A valine on a helix of the target, a lipoprotein, is the meeting point for several side chains of our starting binder, a 123-residue nanobody.

Target: MQRTTDMKKSLLMLILLTSCNAFADKIPNSIENLIAVFDTRTHSLESGVLSIKYSKQKLHIDAADAMFEGICTDLSMHKWKPETIKKIRLLNVSLDQGFEIDAGGAECKKTGKMTFDEARAYRQGFIKPIP

Starting nanobody: QVQLQESGGGLVQAGGSLRLSCAASERLPNIYAVGWFRQAPGREREFLAQIFRNGKLIYYAESVKDRTTISRDNAKNTVYLEMNNLNADDTGIYFCAASVFPFSFRADRYDYWGQGTQVTVSS

In silico complex, binder last:
Amino acid sequence: MQRTTDMKKSLLMLILLTSCNAFADKIPNSIENLIAVFDTRTHSLESGVLSIKYSKQKLHIDAADAMFEGICTDLSMHKWKPETIKKIRLLNVSLDQGFEIDAGGAECKKTGKMTFDEARAYRQGFIKPIP
Amino acid sequence: QVQLQESGGGLVQAGGSLRLSCAASERLPNIYAVGWFRQAPGREREFLAQIFRNGKLIYYAESVKDRTTISRDNAKNTVYLEMNNLNADDTGIYFCAASVFPFSFRADRYDYWGQGTQVTVSS
């Protein structure tokens, strides 16, 4: 008489919620070259947020307007994926003053059917001071 | 005030090349961008190429990008435009322009202009 024993393997699935992967996204080379035109200290791209720290203590809104127009122009010329940049953050050297642009490549594409003045007004609507 | 002087224009045979110079009265690092434009008779001014003060950001008009090179020499305070495989449609007045402010391709966004140099392409 042969006895067969079934062994049931209990699988305990441990769901480990570790938040440890913060990789900087790759900035398009043409955007690296654009940033280097301005007097900046550091920059990064994380989760579609392009952050740029300027060397100057006070940023005027013209700097934000220029950077946003430059990014949109670069998209039209070099055609990186619009979703690569979703938001732009510009900060002074002390990190206590600047501008946030709640817009990126998708908004740039919408300007392609606009006149110059319409596109400028459209872009300016996304520029907000920090704080 | 920035002053710009173009040189290198003249008569060129079809299939030939041109090399234009734009000498600036101020140091190129103080000039935000230099652009080249051209104007054929009866037409609007056409953007060709633009080089920024870092020497790395360069834009070309799609219509000429395959045969055009823009470059700069900081020691001579000069920006160059080189264009190959010329044809009759390349005939016109070539202008350099400078901006001491950020960023645009549009002719009405450039603040300082040279007087222009005539390029005539014969067949």

Every structure and binding outcome here comes from a computer model's assessment of the interface, not from measurement. Numbering runs sequentially along each chain, without an antibody scheme.

That valine, target Val37, meets binder Tyr32 from the CDR1 loop and Phe52 and Leu57 from CDR2. The binder's CDR3 reaches toward target Glu69, Met77 and Phe116. Each candidate is compared with the parent sequence, the best design so far.

Is this binder improved by R53L/Y59S/R109H? It appears not; predicted binding worsens sharply. In the parent, binder Arg53 hydrogen-bonds to the backbone of target Val37, Tyr59 hydrogen-bonds to target Asp74, and Arg109 forms a salt bridge with target Glu69. The replacements seem ill equipped for those bonds, though the model cannot place the candidate reliably.

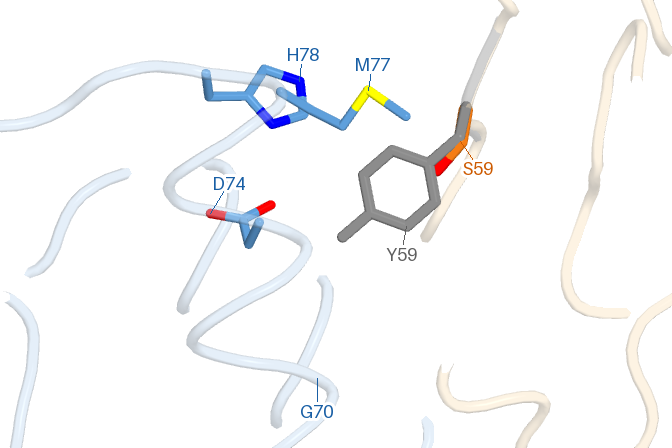
Y59S laid onto the parent's pose near target Asp74, Met77 and His78, with the old side chain gray, the new orange and target residues blue. The close-ups each come from a single predicted structure, whose polar contacts are dashed; only those that persist from model to model count as bonds in the text.

Suppose we are considering ordering N54L/Y59F/F105K: does it bind better or worse? Far worse, by prediction, with no dependable pose. Binder Asn54 loses the amide that bonds to the backbone of target Asn33, and position 59 loses its hydroxyl. Lysine also brings a charge where binder Phe105 rests against target Thr73 and Met77. Any of these could hurt.

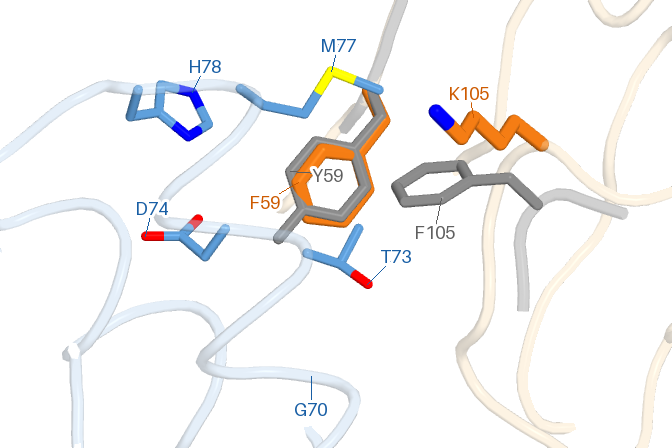
Y59F/F105K laid onto the parent's pose beside target Thr73, Asp74 and Met77.

Is F52I/Y59R/R106S neutral for binding? No, it is predicted to be very detrimental, and its placement is uncertain. It removes the binder rings lying against target Val37, Met77 and His78, along with the arginine against target Phe116. Lost packing is a plausible cause.

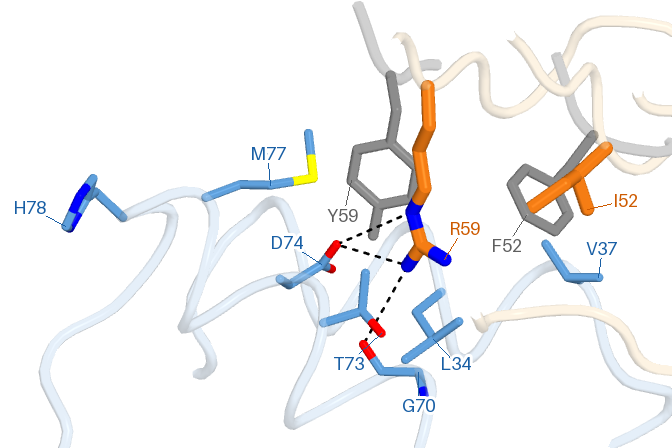
F52I/Y59R with target Val37, Asp74, Met77 and His78.

Would F52Q/F105Y compromise the binder's hold? Likely so; the modelled hold weakens. Glutamine puts a polar group by the hydrophobic target Val37, and tyrosine adds a hydroxyl by target Met77. Both surfaces may prefer nonpolar partners, but no trustworthy structure confirms this.

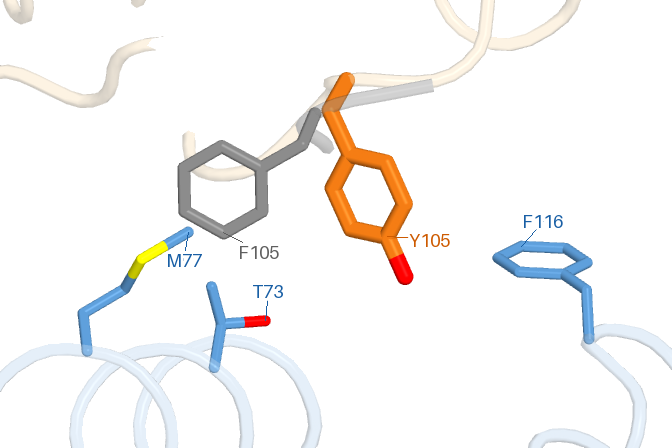
F105Y with target Thr73, Met77 and Phe116.

Does Y32F/R53L/F105Y bind less well than the parent sequence? Yes, much less well in the prediction, which leaves the docking unresolved. Binder position 32 keeps a ring for target Val37 and Phe38, but Leu53 cannot donate arginine's side-chain hydrogen bond. We cannot divide the blame among the substitutions.

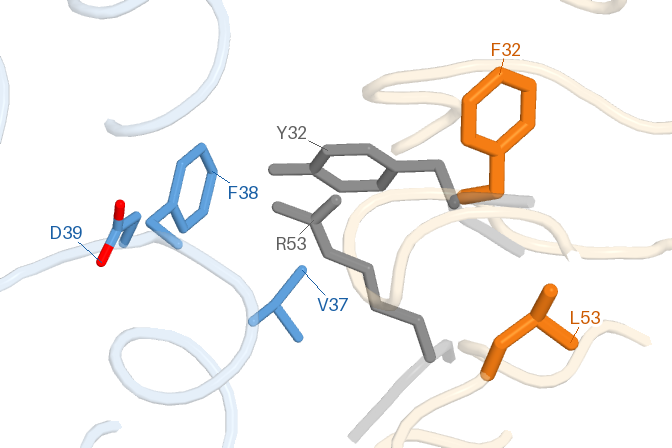
Y32F/R53L with target Val37, Phe38 and Asp39.

Does Y32F/P102F/D108E improve the binder? It appears so; predicted binding improves, and this becomes the parent sequence. Binder Phe32 keeps target Val37 but lets go of Phe38, Phe102 only grazes target Glu69 and Arg120, and Glu108 finds no lasting partner. The benefit may come from CDR3 settling differently, since binder Phe101 now meets target Asp62 and binder Phe103 gains a backbone hydrogen bond to target Glu69.

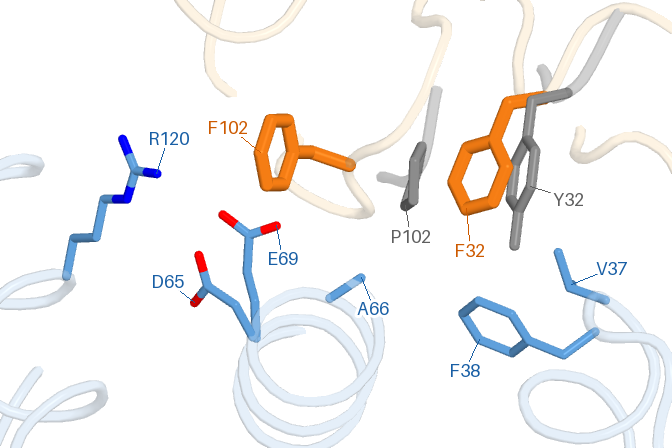
Y32F/P102F with target Val37, Phe38, Glu69 and Arg120.

Would ordering F32W/N54D/R109K get us a better or a worse binder? A far worse one, the model predicts, without settling on a pose. Tryptophan may crowd target Val37, and aspartate cannot donate a hydrogen bond to the backbone of target Asn33. Binder Lys109 keeps a positive charge, which in the parent lies near target Arg120, while giving up arginine's flat end, a plausible partner for target Phe116.

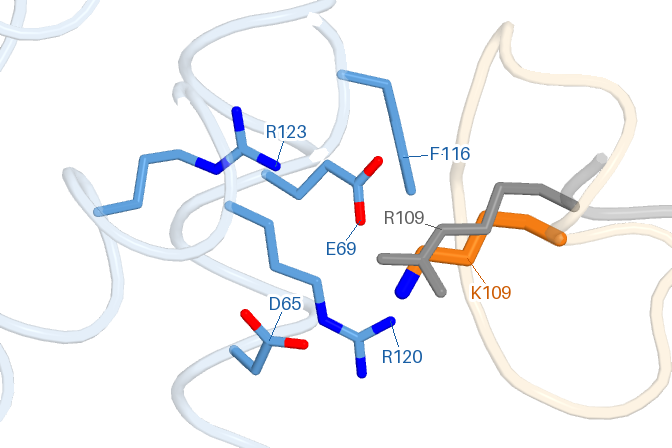
R109K with target Glu69, Phe116 and Arg120.

Is Y59I/R109Y a neutral change? No, computed binding falls steeply, and the new contacts cannot be read. Binder Tyr59 spans target Thr73, Asp74, Met77 and His78, and isoleucine offers neither its ring nor its hydroxyl. Replacing binder Arg109 beside target Phe116 may add to the cost.

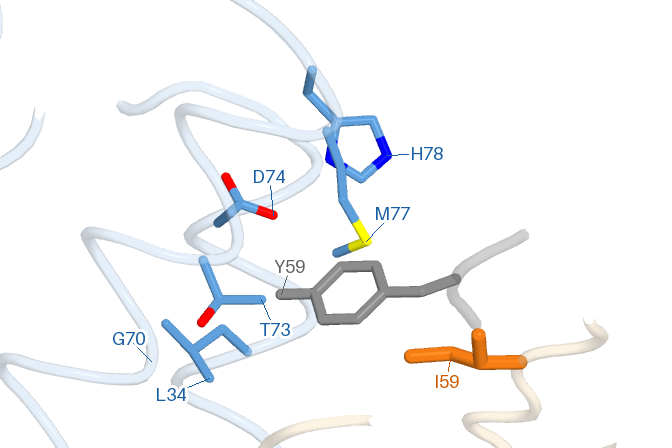
Y59I with target Thr73, Asp74, Met77 and His78.

Would F52L/S104M loosen the grip on the target? Yes, the predicted grip loosens greatly. Leucine removes a ring from beside target Val37, while methionine may be too long for the place binder Ser104 occupies against target Phe116. Without a credible pose, both explanations remain guesses.

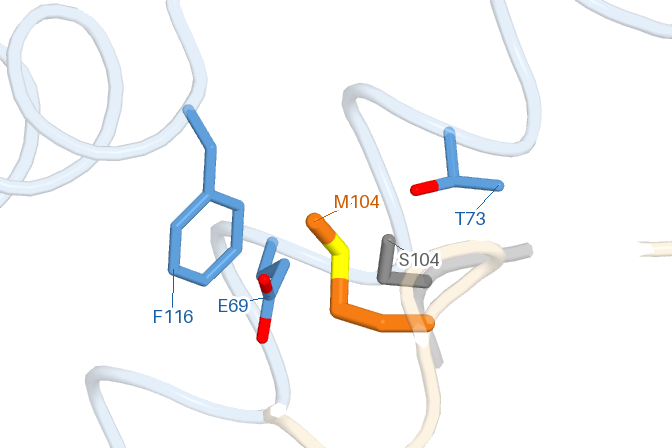
S104M with target Glu69, Thr73 and Phe116.

Does F101G/R106N bind less well than its parent? No, it is predicted to bind far better, and we carry both substitutions forward. Binder Phe101 had touched target Asp62 and Ala66, and Arg106 target Phe116; neither replacement holds a steady contact. Binder Phe103 also leaves target Ala66, but Ser104 gains a backbone hydrogen bond to target Glu69. Perhaps glycine frees the loop to fit while taking a hydrophobic ring away from an acidic residue.

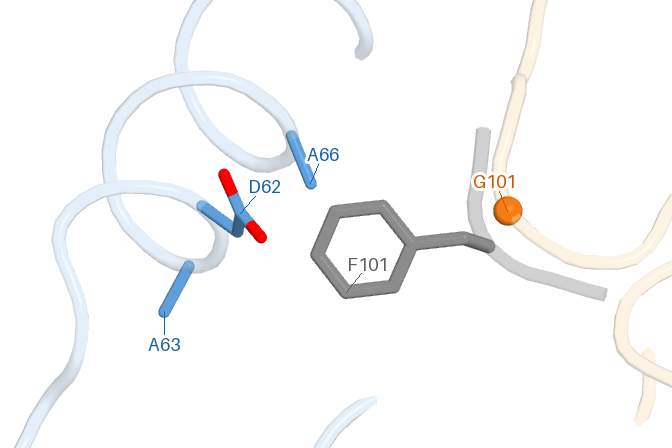
F101G with target Asp62, Ala63 and Ala66.

Is the binder improved by I31L/G55K/N106R? Apparently not; modelled binding is much worse. Binder positions 31 and 55 have no stable target contact before or after. The restored Arg106 merely brushes target Met114, Thr115 and Phe116, and binder Ser104 loses its packing against that Phe116. These small shifts hardly explain so large a drop.

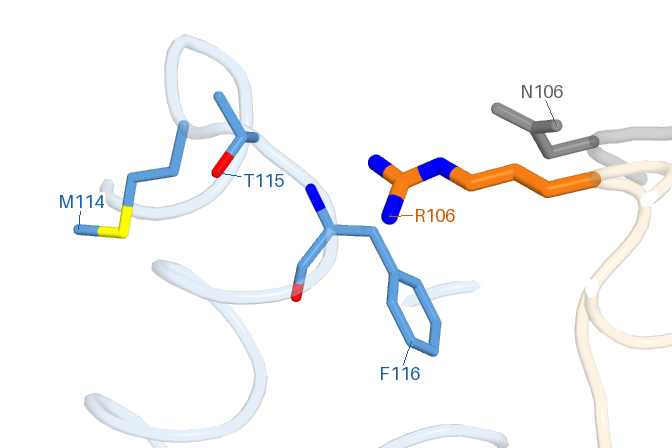
N106R with target Met114, Thr115 and Phe116.

If we order L28I/F102P, should we expect better or worse binding? Much worse is the expectation, with no reliable placement. Binder Leu28 has no steady partner on the target, whereas Phe102 by now leans on target Phe116. Returning to proline removes that ring and restricts the backbone, which may not suit the loop's present shape.

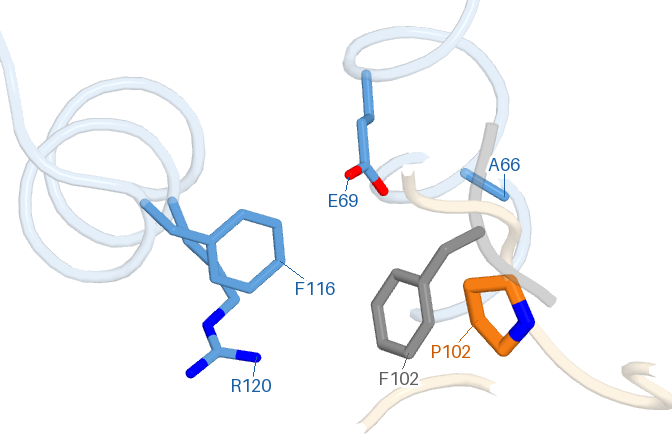
F102P with target Glu69, Phe116 and Arg120.

Does G55K/N106R leave binding unchanged? No, it is computed to be strongly detrimental, and the pose becomes doubtful. Neither binder position steadily touches the target in the parent, so lost contacts offer no explanation. This pair has now fared badly twice, possibly because CDR2 needs glycine's flexibility at 55, but neither substitution has been isolated.

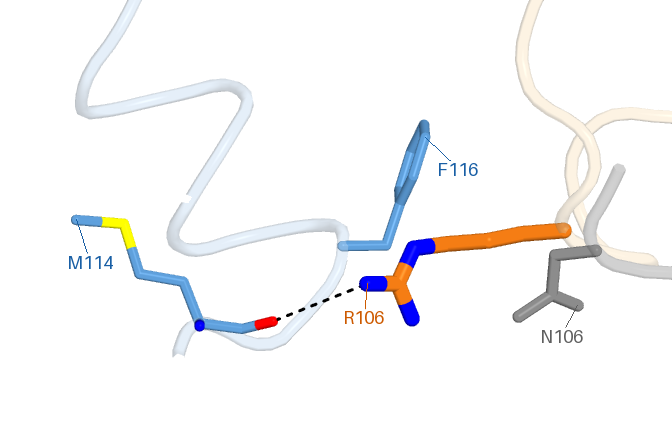
N106R beside target Met114 and Phe116.

Would F102G/N106R/A107E compromise the hold? Unlikely; the predicted hold tightens, giving us a new parent sequence. Binder Gly102 gives up target Phe116 and only skims Glu69. Binder Arg106 now lies against that ring and hydrogen-bonds to the backbone of target Met114, while binder Glu107 stays unengaged. Binder Glu108 also reaches target Phe116, and Phe103 trades packing on target Glu69 and Thr73 for Ala66. Arginine at 106 therefore seems to depend on context, perhaps using room vacated by binder Phe102.

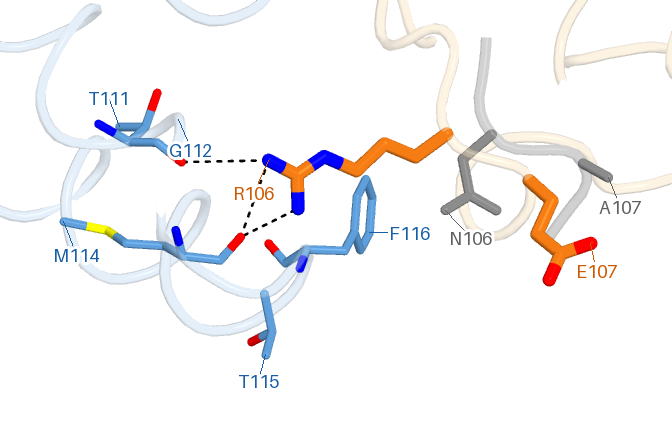
N106R/A107E with target Met114, Thr115 and Phe116.

Does Y59S/S104R bind less well than this parent? Yes, far less well by prediction, and no convincing complex emerges. Serine probably cannot cover the target surface from Thr73 to His78 as binder Tyr59 does. Arginine might seem a natural partner for target Glu69, but may not fit where binder Ser104 nestles against it.

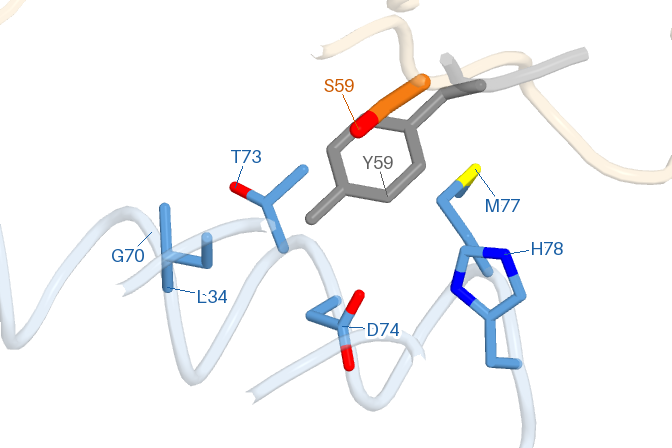
Y59S with target Thr73, Asp74, Met77 and His78.

Is F103P/F105L/R106W an improvement? It appears not; predicted binding drops heavily. Binder Pro103 keeps target Leu34 and Gly70 but loses Val37, Phe38, Ala66 and the backbone hydrogen bond to Glu69, consistent with proline's small size and missing amide hydrogen. Binder Leu105 still meets target Met77, and Trp106 touches target Thr115 and Phe116 without bonding to Met114. A new hydrogen bond from binder Ser104 to target Glu69 apparently cannot compensate.

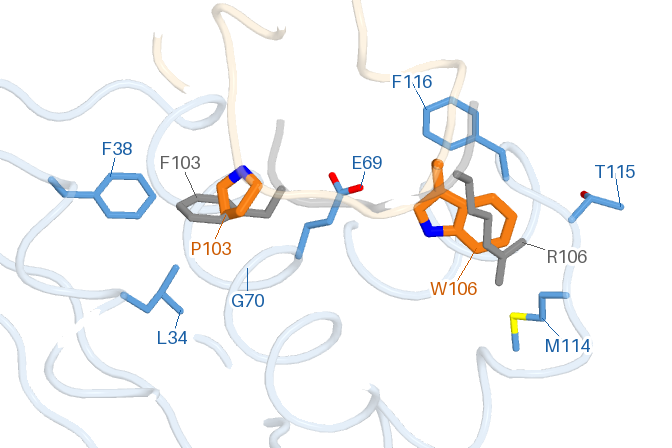
F103P/R106W with target Leu34, Glu69, Met114 and Phe116.

The best design is thus the F102G/N106R/A107E candidate, predicted to bind far better than the start, with a confidently modelled interface. Its net substitutions are Y32F/F101G/P102G/A107E/D108E.

Final nanobody: QVQLQESGGGLVQAGGSLRLSCAASERLPNIFAVGWFRQAPGREREFLAQIFRNGKLIYYAESVKDRTTISRDNAKNTVYLEMNNLNADDTGIYFCAASVGGFSFREERYDYWGQGTQVTVSS

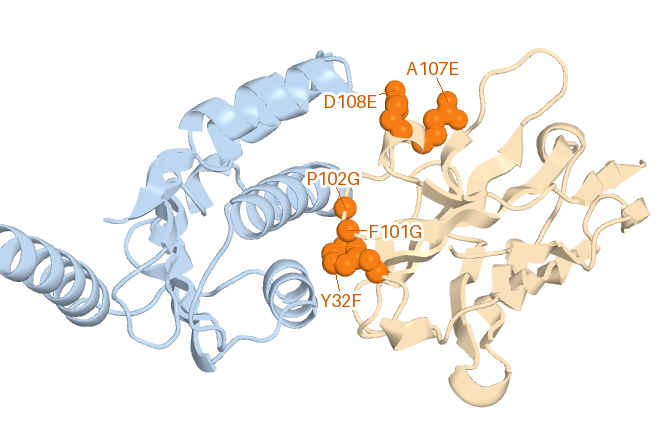
The final complex, with the target pale blue, the binder pale orange and side chains that differ from the start as orange spheres.

What, then, does this target want? The predictions favor hydrophobic cover for target Val37 from binder Phe32, Leu57 and Phe103, with hydrogen-bond donors at binder 53 and 54 for the nearby target backbone. They favor binder Tyr59, offering a hydroxyl to target Asp74 and a ring to Met77 and His78, supported by nonpolar Phe105. In CDR3 they favor glycines at 101 and 102, a backbone bond from Phe103 to target Glu69, and a small residue at 104. Binder Arg106 and Arg109 both rest on target Phe116, bonding to target Met114 and Glu69 respectively.

They disfavor candidates that replace binder Tyr59 or Phe52, strip CDR2 of its donors, or put lysine at 55, proline at 103 or bulk at 104. Because substitutions always come in groups here, each single-position preference remains an inference.